# An antibody Fv against a Vibrionaceae VOC domain-containing protein

The starting design is an antibody Fv whose heavy-chain loops rest on a largely hydrophobic face of a VOC domain-containing protein from Vibrionaceae. The structures are predictions, and every verdict on binding is computed from them rather than measured.

Target: MKDITTTWQFDHLSVFSREEDETLLKLATVLGLHQGKRPAFPFPGRWFYQGKDALLHVVDVEDEAQVKLNHVAFRSEIPANRLMAKLDAAGFDFTLARVPEEGVVQVFLAVGTLLIELDVPDTDMPEDIPVVRSANQLKH

Starting design: VH: EVQLVESGGGLVQPGGSLRLSCAASGFDLLYFLTTWVRQAPGKGLEWVSYIFLEGRFKYYADSVKGRFTISRDNSKNTLYLQMNSLRAEDTAVYYCARGPVYSPSGGLDVWGQGTLVTVSS VL: DIQMTQSPSSLSASVGDRVTITCQASQDISKRLNWYQQKPGKAPKLLIYDASRLQTGVPSRFSGSGSGTDFTFTISSLQPEDIATYYCQQINEGSLTFGQGTKVEIK

A model of the two together, with the target as the first chain:
């Protein structure tokens, strides 16, 4: 039986940082986070964990003097198809990316200059793969 | 409709320069890895360059390093390839393509139709 | 740099035949491998991503498998419209490479 009651949880914060920035590493230590496994993205980075949860995702860059916010992510058990319908009804433009090894669809949208990632199970999707989707594209 | 359209190809002499453009419609380039891939007549696909994450990462095939520069203008939703010091072996159809940033495989799910660059005396 | 070696370079088969194309990476790339179809005079089209996942709108006769260095692409029952050249492609940090291609023809 599907649980029809769904809630959203914080998933992770993503930042851009120089690899040698020791302030970020000190903060990770204060928070009790430890570096762990990261999917092999086509860009360098480090993931920091509390237990099994990768709470801080770092993209390693050379062009930032200071740590800079990339995005904030939330997760839920809402099916990806239903989330997309809700976002469309609310008039949001969004982008999809599938993460097959995790069984997850990532939904990206902007609120002003803030990038939001919404992670949901890859269930009830049409046979889609990572695809940008905007409210205008649904008018086929 | 999601679409990429290349332009700016043509005939150019060795040592010359050319700028290719790739106009995106139906989506924002900002959220994608975007790439140039070329194909010489009768040959296979050869990656040229890709750019993503606000231009923070720009990478080039060894064959074009120092001669080609990839860039994007997000306000115009357009990808560019500046090609300098062109050589006969740069003769090819040039495609632009996009793929997801936050997916490990980066599958290029949208391609343009290509623009022909001919480098000949 | 990661080299992608594709086999065979060409093949001929009859309609209804099972076709198998292989791709070997010079180092472990996990499942970061994609397969493309290019019909004559057209841009490439993504068929398979993450080694084995089917792109939207791609017929189920196409499939992929593998992990690490050895990957296989299969057409379970070759159709006339499958005449094309097929490419594997990897992406890694600072590297994106295609195999040399496999031309598939009908006998």
């Amino acid at each position: 039986m599907k649980d029809i009651t769904t809630t959203w949880q914080f998933d992770h914060l993503s930042v851009f940082s120089r690899e040698e920035d020791e302030t970020l590493l000190k903060l990770a230590t204060v928070l009790g986070l430890h570096q762990g496994k990261r999917p092999a993205f086509p860009f360098p980075g480090r993931w920091f964990y509390q237990g099994k949860d990768a709470l801080l995702h770092v993209v390693d860059v050379e062009d930032e003097a200071q740590v800079k916010l990339n995005h904030v992510a939330f997760r839920s058990e809402i099916p990806a198809n239903r989330l997309m319908a809700k976002l469309d009804a609310a008039g949001f433009d969004f982008t999809l990316a599938r993460v097959p090894e995790e069984g997850v669809v990532q939904v990206f949208l902007a609120v002003g200059t803030l990038l939001i990632e919404l992670d949901v199970p890859d269930t009830d999707m049409p046979e889609d793969i990572p695809v940008v989707r905007s409210a205008n594209q649904l008018k086929h | 409709e999601v679409q990429l359209v290349e332009s700016g190809g043509g005939l150019v002499q060795p040592g010359g320069s050319l700028r290719l453009s790739c106009a995106a419609s139906g989506f924002d380039l900002l959220y994608f890895l975007t790439t140039w891939v070329r194909q010489a007549p009768g040959k296979g696909l050869e990656w040229v360059s890709y750019i993503f994450l606000e231009g923070r990462f720009k990478y080039y095939a060894d064959s074009v390093k120092g001669r080609f520069t990839i860039s994007r203008d997000n306000s115009k939703n357009t990808l560019y390839l500046q090609m300098n010091s062109l050589r006969a072996e740069d003769t090819a159809v040039y495609y632009c393509a996009r793929g997801p940033v936050y997916s490990p495989s980066g599958g290029l799910d949208v391609w343009g139709q290509g623009t022909l660059v001919t480098v000949s005396s | 740099d990661i080299q992608m070696t594709q086999s065979p370079s060409s093949l001929s088969a009859s309609v209804g035949d099972r076709v198998t194309i292989t791709c070997q990476a010079s180092q472990d790339i996990s499942k970061r491998l994609n397969w493309y179809q290019q019909k004559p005079g057209k841009a490439p089209k993504l068929l398979i991503y993450d080694a084995s996942r089917l792109q939207t709108g791609v017929p189920s006769r196409f499939s992929g498998s593998g992990s690490g260095t050895d990957f296989t692409f299969t057409i379970s029952s070759l159709q006339p419209e499958d005449i094309a050249t097929y490419y594997c492609q990897q992406i890694n940090e600072g590297s994106l490479t295609f195999g040399q291609g496999t031309k598939v023809e009908i006998k």

H: and L: mark the antibody's heavy and light chains, each numbered sequentially; unprefixed residues belong to the target.

H:Phe52, H:Leu53, H:Phe57, H:Val101 and H:Tyr102 gather around Phe43 in a target loop. CDR-H1 lies against Thr95, Leu115 and Val132, while H:Arg56 forms salt bridges with Asp63 and Glu64. The light chain meets Ala40, Pro42 and Pro44 on one side and Pro100 on the other. Each step mutates the reference, the best design so far, and is compared with it.

## 1. H:S103R

H:S103R is predicted to impair binding severely. The serine in CDR-H3 only grazes Phe41, and with arginine the complex cannot be modelled confidently. A long, charged side chain may simply not fit here.

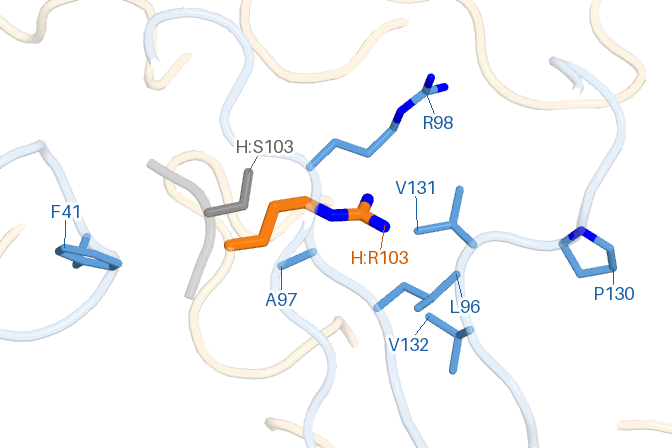
H:S103R near Phe41, Ala97 and Arg98, with the old side chain gray, the new one orange and target residues blue. Throughout, dashed lines are the polar contacts of just the one model drawn; the discussion ignores those that don't recur across predictions.

## 2. H:L53N

The H:L53N variant is far inferior by the score. Leucine lies against Phe43, whereas asparagine yields no reliable pose. A polar amide is probably a poor substitute for a hydrocarbon beside this ring.

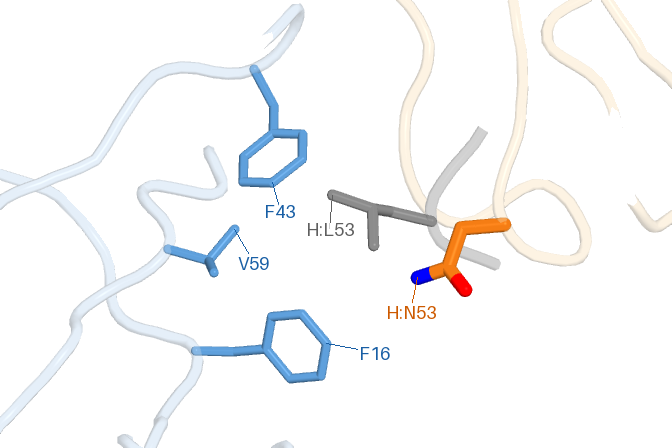
H:L53N with Phe16, Phe43 and Val59.

## 3. H:R56N and L:R32Y

With H:R56N and L:R32Y together, the design is less likely to bind, by the model. H:Arg56 pairs with Asp63 and Glu64 and touches Phe16, despite the like charge of nearby Lys68; L:Arg32 rests on Ala40. The variant's placement is uncertain. Losing the salt bridges is a plausible cause, but either mutation could be responsible.

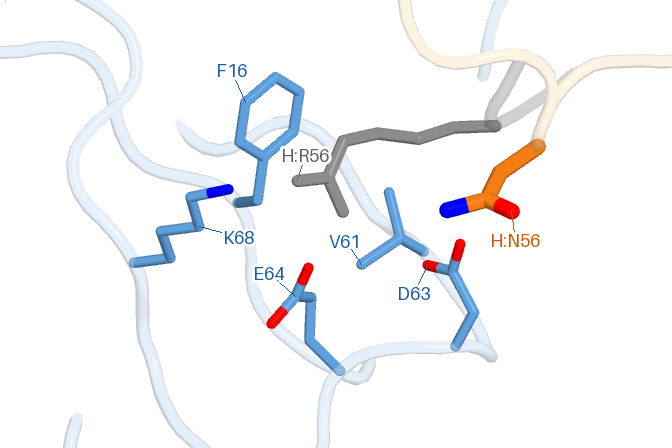
H:R56N, laid onto the reference pose, with Phe16, Asp63, Glu64 and Lys68.

## 4. L:R53S

L:R53S is predicted to improve binding and becomes the reference. The arginine in CDR-L2 leans on Pro100, while serine makes no consistent contact at this stage. The contacts do not explain the gain.

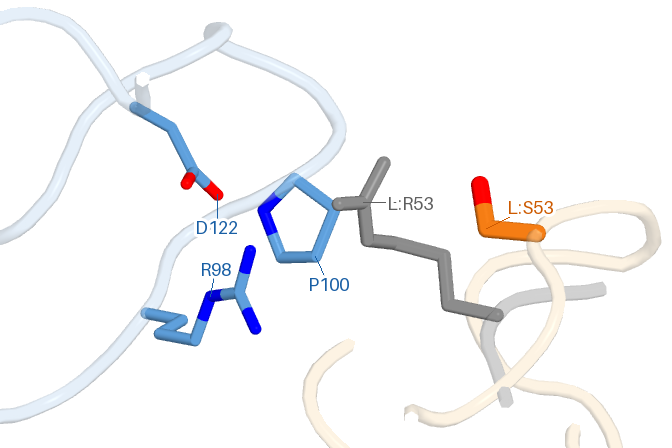
L:R53S with Arg98, Pro100 and Asp122.

## 5. H:F52L

The modelled interface improves with H:F52L, which is carried forward. Leucine keeps the contact with Phe43. H:Leu33 and H:Tyr50 now reach Pro42, the tyrosine hydrogen-bonding to its backbone, although H:Tyr31 loses touch with Phe108. The smaller side chain may let the target loop settle closer while preserving its hydrophobic surroundings.

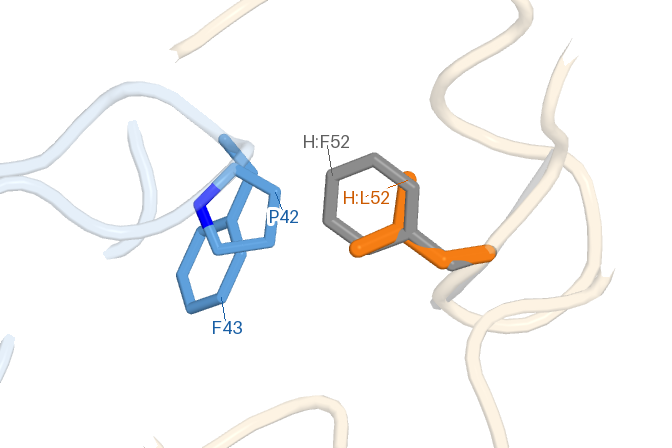
H:F52L with Pro42 and Phe43.

## 6. H:Y102F

H:Y102F is inferior by the score and is dropped. Either ring sits among Phe43, His71 and Phe108, but phenylalanine lacks the hydrogen bond to Asn70, and a backbone hydrogen bond with Gln106 also disappears. This suggests that the site rewards a hydroxyl as well as an aromatic ring.

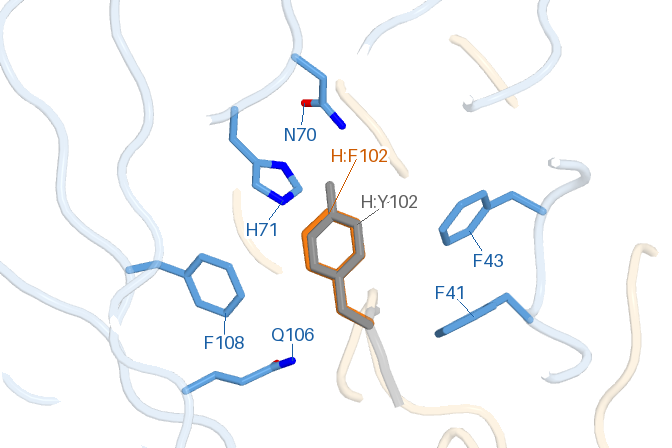
H:Y102F with Phe43, Asn70, His71, Gln106 and Phe108.

## 7. H:V101L and L:Y49N

Combining H:V101L with L:Y49N makes the design more likely to bind, by the model, and both join the reference. H:Leu101 touches Phe43 as valine did, while framework position L:49 trades contact with Pro100 for a hydrogen bond to Glu101.

CDR-H1 also engages further: H:Asp28 makes a backbone hydrogen bond with Thr95, H:Leu30 meets Leu115, and H:Tyr31 regains Phe108. The light chain gives up contacts from L:Asp50 to Pro100 and from L:Thr56 to Asp128. Neither mutation can be credited alone.

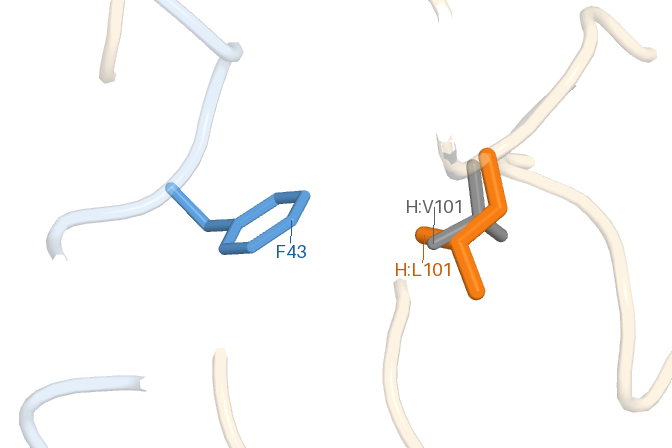
H:V101L with Phe43.

## 8. H:F57V and H:S105T

The modelled interface deteriorates sharply under H:F57V and H:S105T. H:Phe57 spans Phe43, Pro44, Val59 and Val61, of which valine reaches only Phe43. H:Ser105 hydrogen-bonds to Glu101, which threonine merely brushes. The H:Arg56 salt bridge to Asp63 and the CDR-H1 contacts from H:Asp28 and H:Leu30 also go. Both mutations cost interactions, so the blame cannot be divided.

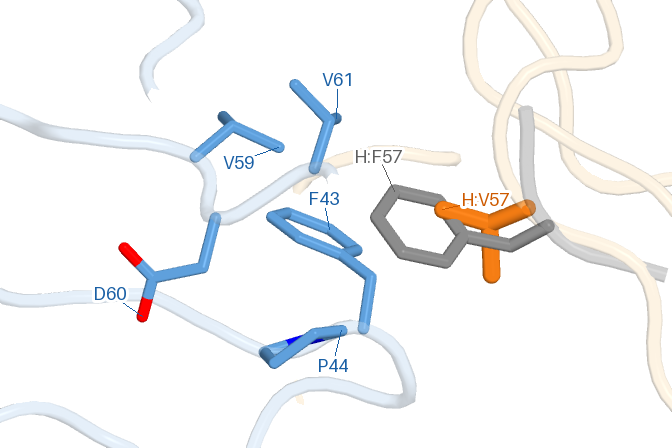
H:F57V with Phe43, Pro44, Val59 and Val61.

## 9. H:F32P

H:F32P leaves the design much less likely to bind, by the model. Phenylalanine covers Thr95 and Ala97 on a target strand, whereas proline makes no lasting contact. H:Asp28 and H:Leu30 disengage too, and H:Tyr102 loses a hydrogen bond to His71. Proline removes the large ring and restricts the backbone, so it may disturb the whole CDR-H1 loop.

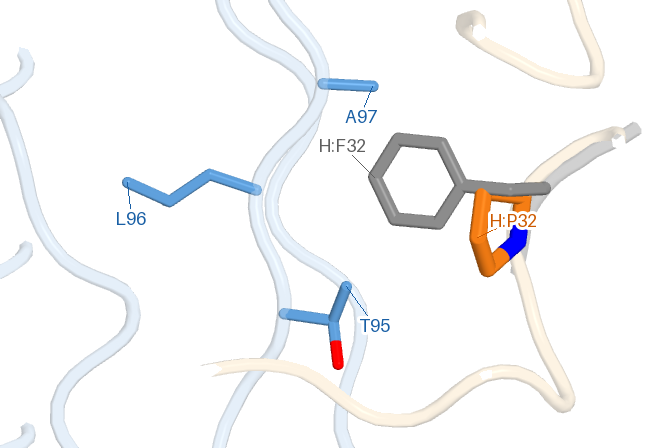
H:F32P with Thr95, Leu96 and Ala97.

## 10. H:Y31P and L:S53R

H:Y31P with L:S53R is about level by the score, and the reference stands. Proline keeps the tyrosine's contact with Phe108 but gives up Thr95. L:Ser53 by now touches Pro100 and Glu101, and arginine adds hydrogen bonds to the backbone there. Meanwhile, H:Tyr102 loses its bonds with His71 and Gln106, and L:Asn49 its bond to Glu101. Gains and losses may cancel, so neither mutation is shown to be neutral alone.

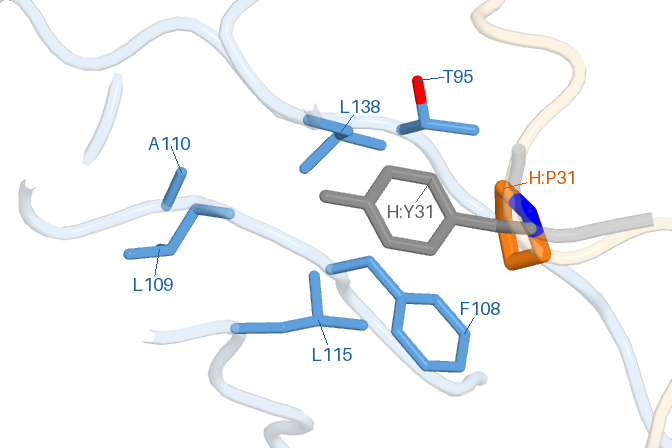
H:Y31P with Thr95, Phe108 and Leu115.

## 11. L:S53V

Predicted binding hardly changes with L:S53V, which is not adopted. Valine touches Pro100 and Glu101 just as serine does, suggesting that the hydroxyl contributes little.

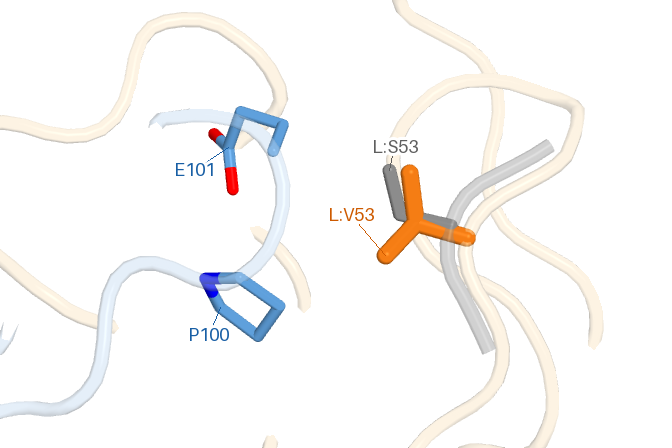
L:S53V with Pro100 and Glu101.

## 12. L:N92W

L:N92W is predicted to impair binding. The asparagine in CDR-L3 just skims Pro42, and tryptophan lies against Ala40 instead. H:Ser103 gains contact with Val99, but L:Glu93 leaves Pro42 and L:Ser53 leaves Pro100. The bulky indole may nudge the light chain out of its fit.

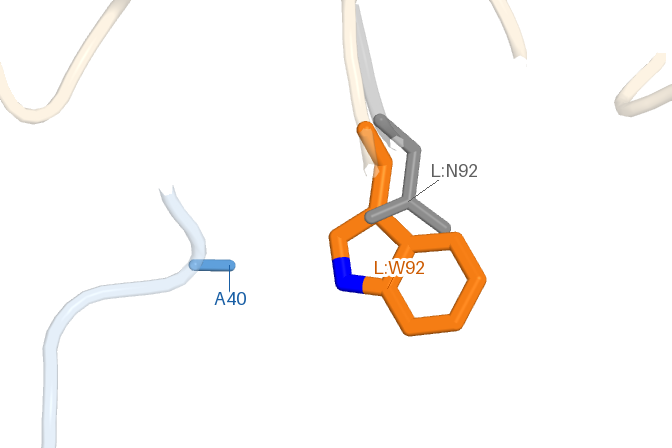
L:N92W with Ala40.

## 13. L:S53A

The L:S53A variant is on a par with the reference by the score and is set aside. Alanine also maintains contact with Pro100 and Glu101, so this position appears to accept small side chains, polar or not.

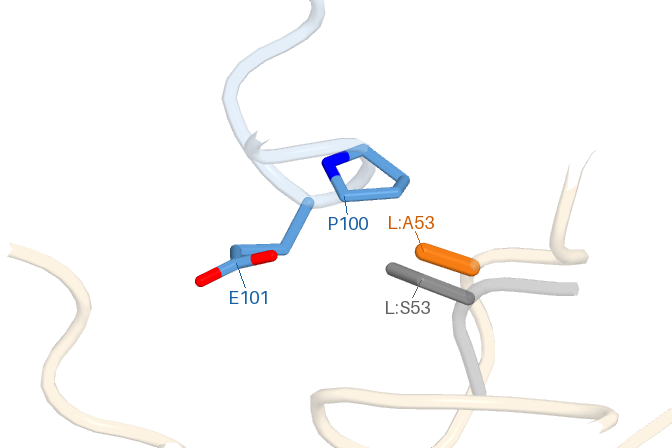
L:S53A with Pro100 and Glu101.

## 14. H:F57T and L:N49W

Together, H:F57T and L:N49W are predicted to impair binding greatly. Threonine retains only a faint touch on Val61 from the phenylalanine's broad hydrophobic patch. Tryptophan forfeits the asparagine's hydrogen bond to Glu101 and finds no stable partner. CDR-H1 loosens as well, with H:Phe32 exchanging Ala97 for Val132. As in step 8, a smaller H:57 accompanies a large loss, which points to a need for the ring without isolating it.

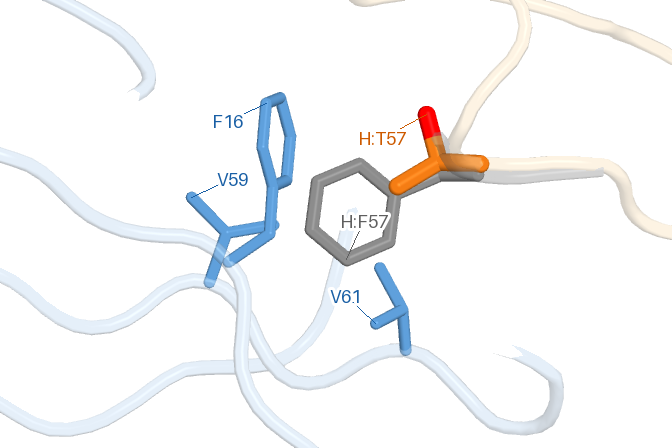
H:F57T with Phe16, Val59 and Val61, the reference laid onto the new pose.

## 15. L:I91T

With L:I91T, the modelled interface deteriorates. Isoleucine rests on Pro42, whereas threonine only brushes Ala135 in a shifted pose. H:Tyr59 picks up a hydrogen bond to the Pro42 backbone, but H:Tyr50 loses its hold on that residue and H:Leu30 leaves Leu115. The larger, nonpolar isoleucine probably helps keep the target loop seated.

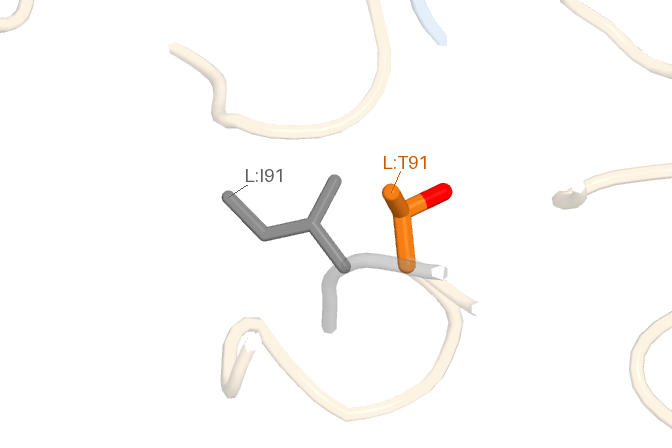
L:I91T, with the reference laid onto the new pose and no target residue close enough to draw.

## 16. H:L30F

H:L30F makes little difference to predicted binding and is not kept. Phenylalanine preserves the leucine's contact with Leu115 and adds His140, but the backbone hydrogen bond between H:Asp28 and Thr95 is lost. The two effects may offset each other.

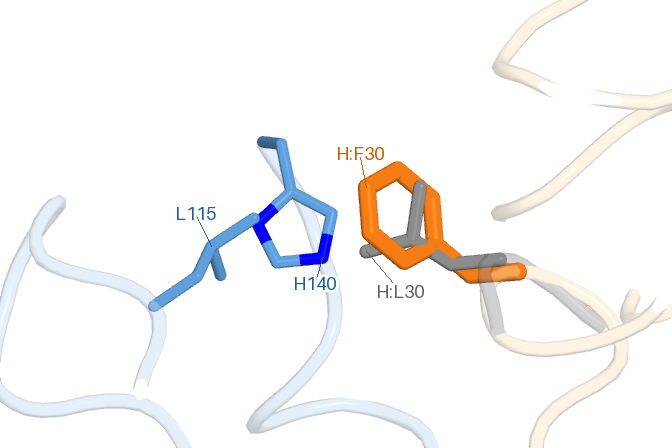
H:L30F with Leu115 and His140.

## The best design

The best design is the reference from step 7, carrying H:F52L, H:V101L, L:Y49N and L:R53S. It is far superior to the start by the score, and its interface is modelled with confidence.

Final design: VH: EVQLVESGGGLVQPGGSLRLSCAASGFDLLYFLTTWVRQAPGKGLEWVSYILLEGRFKYYADSVKGRFTISRDNSKNTLYLQMNSLRAEDTAVYYCARGPLYSPSGGLDVWGQGTLVTVSS VL: DIQMTQSPSSLSASVGDRVTITCQASQDISKRLNWYQQKPGKAPKLLINDASSLQTGVPSRFSGSGSGTDFTFTISSLQPEDIATYYCQQINEGSLTFGQGTKVEIK

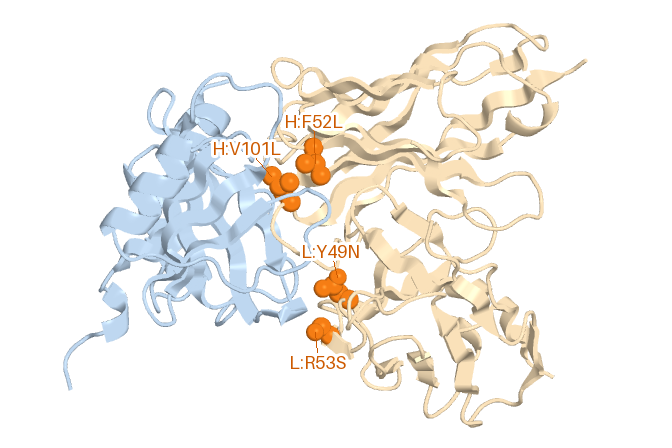
The whole final complex, with the target pale blue, the binder pale orange and side chains that differ from the start as orange spheres.

## What the target wants

The predictions favor hydrophobic side chains around Pro42 and Phe43: leucine at H:52 and H:53, and isoleucine at L:91. They also favor tyrosine at H:102, combining ring contacts with a hydrogen bond to Asn70, and phenylalanine at H:32 over Thr95 and Ala97.

Paired mutations give less certain support to H:Phe57 across Val59 and Val61, H:Leu101 beside Phe43, H:Arg56 facing Asp63 and Glu64, and small hydrogen-bond donors at L:49 and H:105 for Glu101. There is some freedom at the edges: L:53 accepts serine, alanine or valine, and H:30 leucine or phenylalanine.

The models argue against polar replacements at H:53 and L:91, arginine at H:103, tryptophan at L:92, proline at H:32, and removing the H:Tyr102 hydroxyl.